# Designing a nanobody against an IS30-like helix-turn-helix protein

An arginine projects from a helix of the target, where it meets both an aromatic ring and acidic side chains of the starting nanobody. The target is a transposase IS30-like HTH domain-containing protein from Paracoccaceae. All structures and outcomes here are computed predictions, and experiments could show otherwise.

Target sequence: MNSHSGNVELNTIKVHRTSLTHEEAILVWRLRQRGDKQHIIAAKLGVNPGRVADVLTGKTHKNACQISTR

Starting nanobody: QVQLVESGGGLVQAGGSLRLSCAASGATLRPVLMTWFRQAPGKEREFVAAVFIDDGATTYLPSVKGRFTISRDNAKNTVYLQMSSLKPEDTAVYYCGGLWWSTGGGGQVYRYWGQGTQVTVSS

Numbering runs sequentially along each chain, with no antibody scheme. That arginine is target Arg30, flanked by hydrophobic Ile26 and Leu27 and by basic Arg34, with acidic Glu23 and Glu24 earlier in the helix. The binder's CDR2 loop covers the basic end, while CDR3 lies over the acidic end and reaches target Lys44 and Leu45. Every mutation is in the binder, and each candidate is compared with the parent sequence, the best design so far.

Candidate 1. Aspartate in place of Gly107, arginine in place of Gln108 and serine in place of Arg111 have the predicted advantage over the parent sequence and are carried forward. Arg108 packs against target Lys44, which glutamine only grazed, and hydrogen bonds to the backbone of target Ala43. Ser111 gives up the salt bridge to target Glu23, and the pose shifts. That bridge appears dispensable, although no single mutation can be credited.

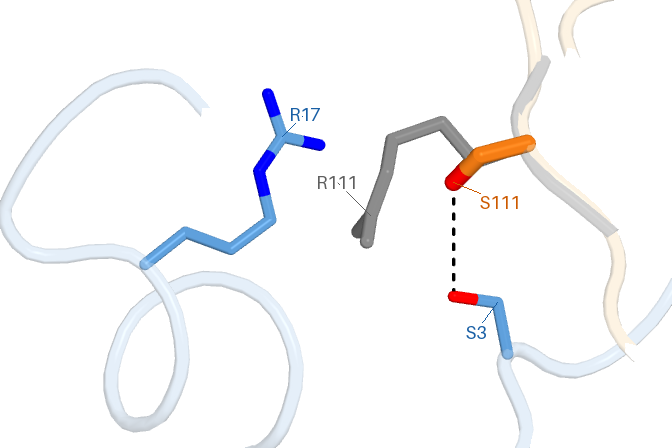
Serine in place of Arg111 near target Ser3 and Arg17, with the old binder overlaid on the new pose, the old side chain gray, the new one orange and target residues blue. Throughout, dashed lines are the polar contacts of just the one model drawn; the description keeps to bonds found in a majority of the models.

Candidate 2. With asparagine in place of Thr59, leucine in place of Gly106 and proline in place of Asp107, the binder is predicted to associate more readily and becomes the parent sequence. Asn59 keeps threonine's contacts with target Ile26 and Gln66 and adds a hydrogen bond to the backbone of target Asn63, plausibly because its amide reaches farther. In the shifted pose, Pro107 rests against target Lys44, while Leu106 finds no lasting partner.

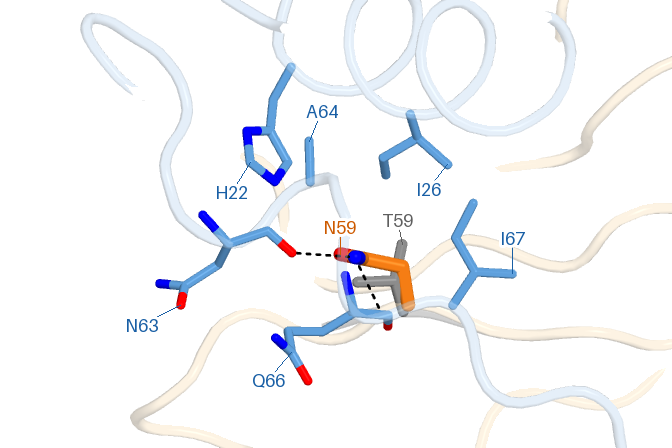
Asparagine in place of Thr59, with target Ile26, Asn63, Ala64 and Gln66.

Candidate 3. Aspartate in place of Gly56, valine in place of Leu99 and phenylalanine in place of Tyr110 seem to diminish predicted affinity, so the parent sequence stays. Leu99 spans target Glu23, Glu24 and Leu27, whereas the shorter valine reaches only Glu23. Binder positions 56 and 110 hardly engage the target in either form, which makes lost packing at 99 a reasonable suspect, though the pose also moves.

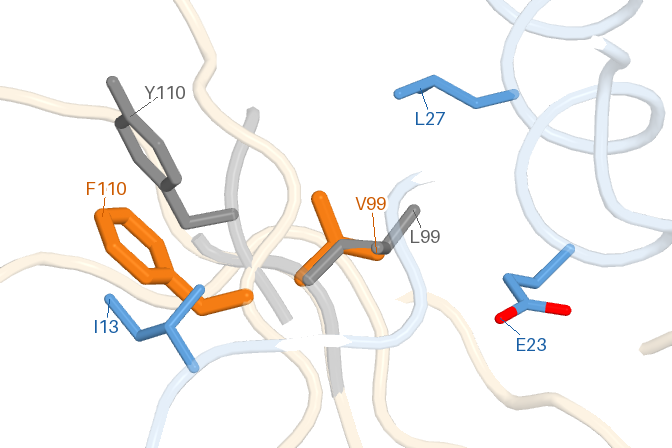
Valine in place of Leu99 and phenylalanine in place of Tyr110, with target Ile13, Glu23 and Leu27 and the old binder overlaid on the new pose.

Candidate 4. Modelled with glycine in place of Asp55, threonine in place of Asn59 and glutamine in place of Ser111, the nanobody is seemingly a far weaker binder and is dropped. In the parent sequence, Asp55 forms salt bridges with target Arg30 and Arg34, which glycine cannot do, and Asn59 bonds to the target backbone. Both changes may matter, but the variant has no reliable pose to inspect.

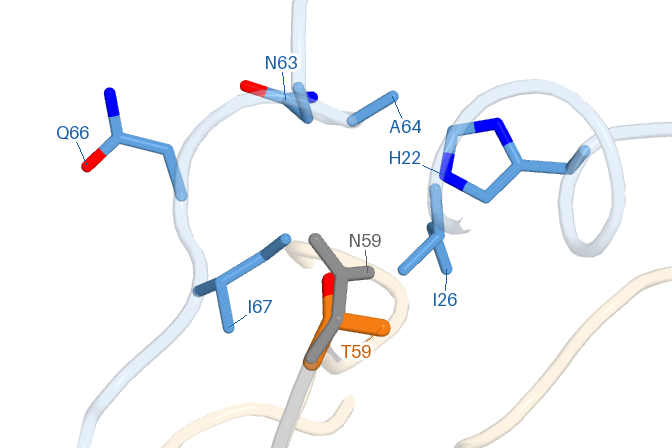
Threonine in place of Asn59, laid onto the earlier pose beside target Ile26, Asn63 and Gln66.

Candidate 5. Threonine in place of Val109 brings a predicted affinity gain and is kept. Valine lies against target Leu45; threonine, similar in shape but bearing a hydroxyl, hydrogen bonds to target Glu24 instead. Satisfying that carboxylate is a likely benefit. The pose adjusts too, bringing binder Trp101 against target Leu45 and separating binder Asp54 from target Arg30.

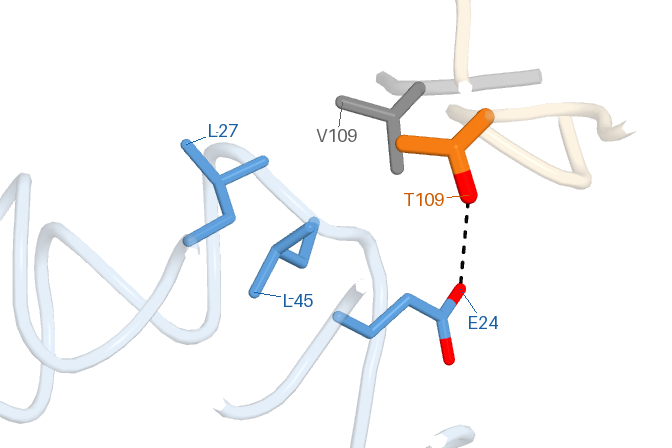
Threonine in place of Val109, with target Glu24, Leu27 and Leu45.

Candidate 6. Against valine in place of Leu99, aspartate in place of Leu106 and histidine in place of Arg108, the parent sequence holds a large predicted advantage. The variant cannot be placed with confidence. Shortening Leu99 again accompanies a loss, but replacing Arg108, which lies along target Lys44 and Leu45, or adding charge near target Gly46 could also contribute.

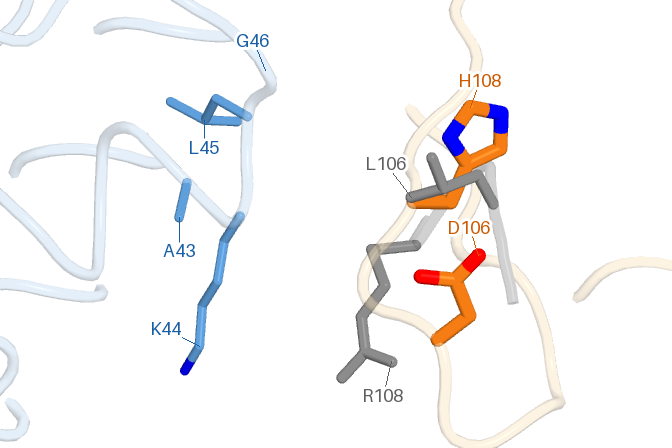
Histidine in place of Arg108 and aspartate in place of Leu106, with target Ala43 through Gly46.

Candidate 7. With leucine in place of Pro31, the binder is expected to associate about as readily as the parent sequence, which is retained. The pose shifts, but neither side chain holds a contact with the target, suggesting that this CDR1 position contributes little directly.

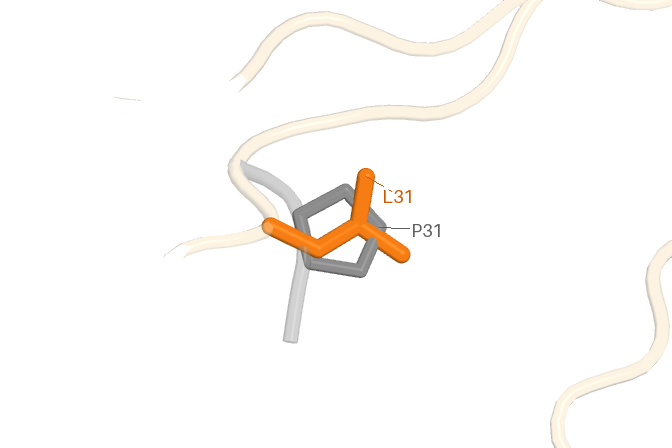
Leucine in place of Pro31, with no target residue close enough to draw.

Candidate 8. Threonine in place of Asn59, valine in place of Thr109 and arginine in place of Ser111 seem to diminish predicted affinity sharply and are discarded. These returns to the starting residues remove hydrogen bonds to target Glu24 and to the backbone of target Asn63 and Ala64. Arg111 forms salt bridges with target Glu9 and Glu23 in an altered pose, yet these apparently fail to compensate.

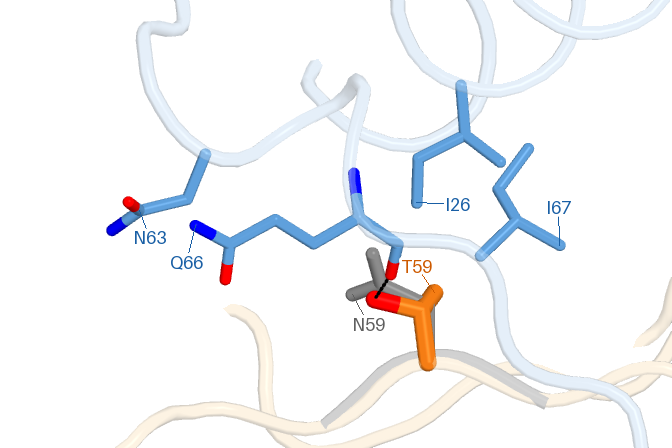
Threonine in place of Asn59, with target Ile26, Asn63 and Gln66 and the old binder overlaid on the new pose.

Candidate 9. Modelled with leucine in place of Thr103, the nanobody is seemingly no different as a binder, and the parent sequence stands. Neither residue engages the target steadily, so the added hydrophobic surface presumably has nothing to bury itself against.

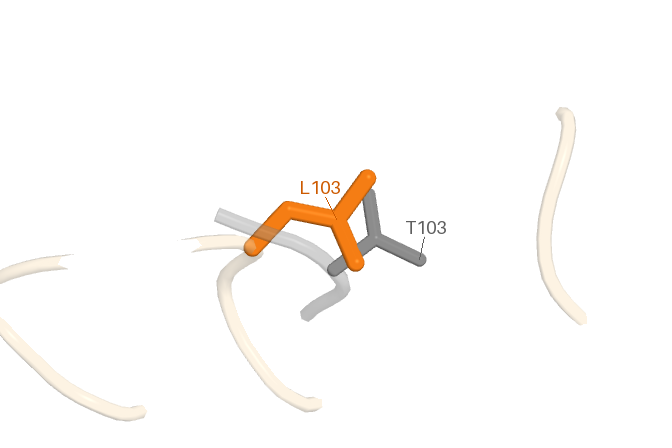
Leucine in place of Thr103, with no target residue within drawing range.

Candidate 10. Glycine in place of Asp55 gives a large predicted affinity loss and is rejected. The salt bridges from this position to target Arg30 and Arg34 vanish, the pose moves, and binder Ala57 leaves target Thr69. This mutation stands alone, so the loss belongs to position 55, probably because its carboxylate balances the neighbouring positive charges.

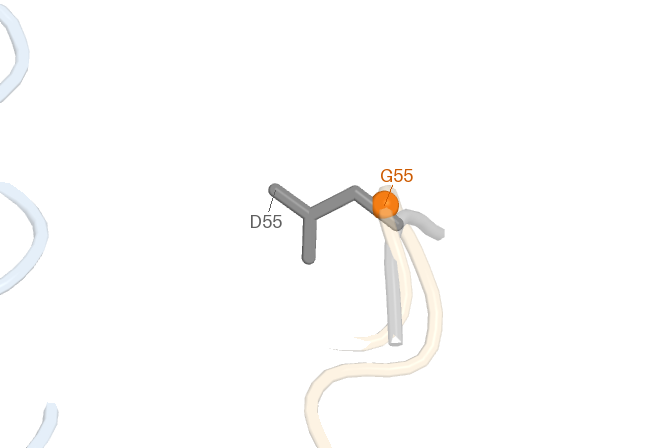
Glycine in place of Asp55, with the old binder overlaid on the new pose and no target residue near enough to draw.

Candidate 11. Serine in place of Asp55 leaves the predicted advantage with the parent sequence by a wide margin. No dependable pose emerges. Serine can hydrogen bond but carries no charge, so polarity alone seems insufficient beside the target's arginines.

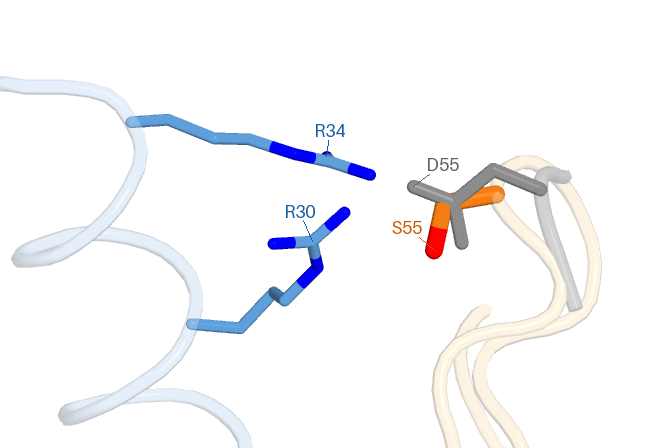
Serine in place of Asp55, laid onto the earlier pose beside target Arg30 and Arg34.

Candidate 12. With tyrosine in place of Phe52, phenylalanine in place of Leu106 and aspartate in place of Ser111, the binder is predicted to associate far less readily and is set aside. Its pose is uncertain, so the clues come from the parent sequence. Phe52 nestles among target Ile26, Leu27, Arg30 and Ile67, where an added hydroxyl may fit poorly. Ser111 hydrogen bonds to target Glu23, which could repel aspartate.

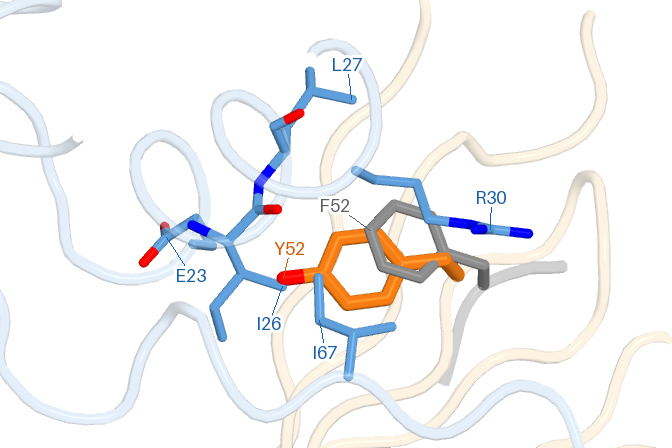
Tyrosine in place of Phe52, laid onto the earlier pose among target Ile26, Leu27, Arg30 and Ile67.

Candidate 13. Lysine in place of Ala57, threonine in place of Leu106 and phenylalanine in place of Arg108 seem to reduce predicted affinity greatly and are not kept. Ala57 fits against target Arg30 and Thr69, whereas lysine meets target Ile67 instead, perhaps being too long and too positive to sit by the arginine. Phe108 keeps contact with target Leu45 but trades Lys44 for Gly46. The binder shifts, and its Ser111 loses the bond to target Glu23.

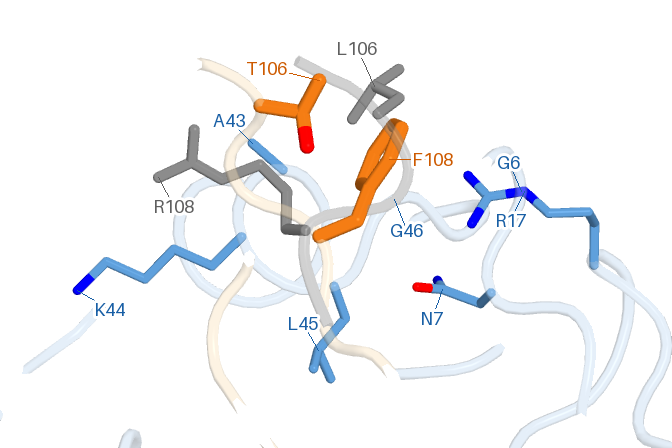
Phenylalanine in place of Arg108 and threonine in place of Leu106 near target Ala43 through Gly46, with the old binder overlaid on the new pose.

Candidate 14. Modelled with tryptophan in place of Asp55, the nanobody appears a much weaker binder, and the parent sequence remains. There is no trustworthy pose, but a bulky ring now fares as poorly as glycine and serine. What all of them lack is negative charge facing target Arg30 and Arg34, the simplest shared explanation.

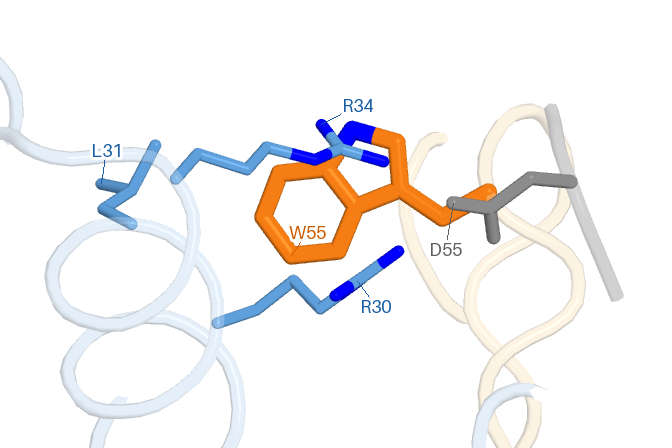
Tryptophan in place of Asp55, laid onto the earlier pose beside target Arg30, Leu31 and Arg34.

Candidate 15. Leucine in place of Pro31, isoleucine in place of Val32 and lysine in place of Tyr110 yield a predicted affinity gain and enter the parent sequence. Ile32 contacts target Leu27 as valine did, perhaps more snugly. Leu31, neutral alone earlier, and Lys110 have no steady partner. Elsewhere, binder Arg108 gains a backbone hydrogen bond with target Leu45, while it and Trp101 leave target Lys44. The contacts do not settle which mutation helps.

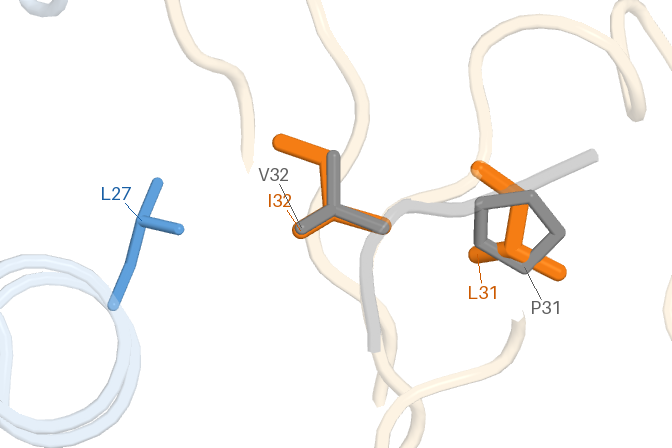
Isoleucine in place of Val32 and leucine in place of Pro31, with target Leu27.

Candidate 16. Against tryptophan in place of Ile32, isoleucine in place of Phe52 and serine in place of Asn59, the parent sequence keeps a large predicted advantage. Trp32 loses target Leu27, Ile52 retains only target Arg30, and Ser59 no longer bonds to target Asn63 or Ala64. Packing and hydrogen bonding erode together in a shifted pose, so the blame cannot be divided.

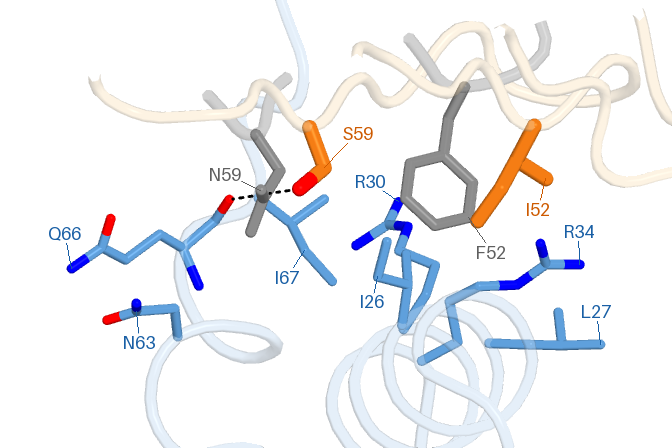
Serine in place of Asn59 and isoleucine in place of Phe52, with target Ile26, Leu27, Arg30, Asn63 and Gln66.

Candidate 17. Serine in place of Leu33, isoleucine in place of Leu99 and tyrosine in place of Arg108 produce a large predicted affinity loss and are dropped. The complex is too uncertain to interpret. In the parent sequence, Leu33 only brushes the target, whereas Leu99 covers target Glu23, Glu24 and Leu27, and Arg108 follows target Leu45 and Gly46. Altered shape at either of those last positions could disturb the fit.

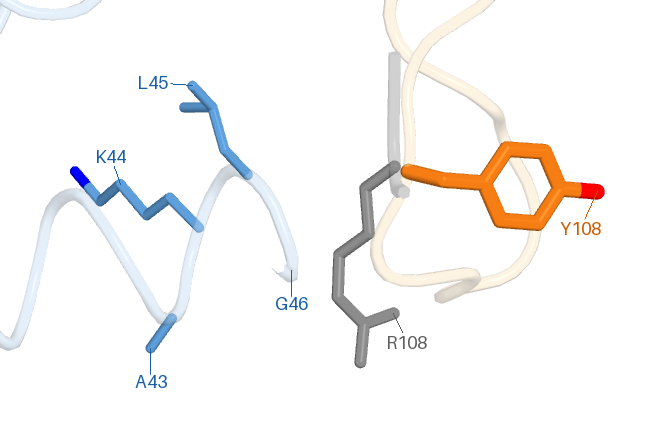
Tyrosine in place of Arg108, laid onto the earlier pose beside target Ala43 through Gly46.

The best design overall is candidate 15, which also carries forward the changes accumulated through candidates 1, 2 and 5. It is predicted to bind far better than the starting nanobody, with a confidently modelled interface.

Final sequence: QVQLVESGGGLVQAGGSLRLSCAASGATLRLILMTWFRQAPGKEREFVAAVFIDDGATNYLPSVKGRFTISRDNAKNTVYLQMSSLKPEDTAVYYCGGLWWSTGGLPRTKSYWGQGTQVTVSS

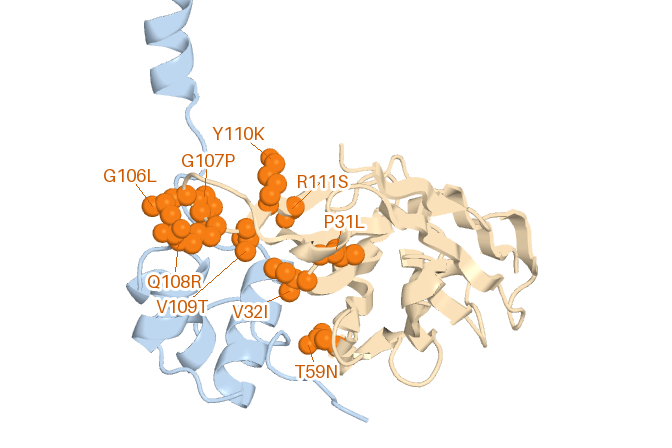
The final complex, with the target pale blue, the binder pale orange and side chains that differ from the start as orange spheres.

The predictions favor a binder that covers the target's hydrophobic centre and matches the polar groups around it. The clearest preference is for Asp55 opposite target Arg30 and Arg34. In the final model, binder Phe52, Phe47, Ile32, Leu99 and Trp101 cover the patch around target Ile26 and Leu27, small Ala57 fits beside target Arg30, and Asn59 bonds to the backbone of the target's loop. Support for these comes from contacts and combined mutations only. In CDR3, the favored design offers small hydroxyl side chains, Thr109 and Ser111, to target Glu24 and Glu23, and lays Arg108 along target Leu45 and Gly46.

The predictions argue against removing the binder's charge at 55 and, less directly, against reshaping Phe52 or Leu99, shortening Asn59 or swapping Arg108 for a ring. Leucine alone at binder position 31 or 103, away from the interface, is expected to change little.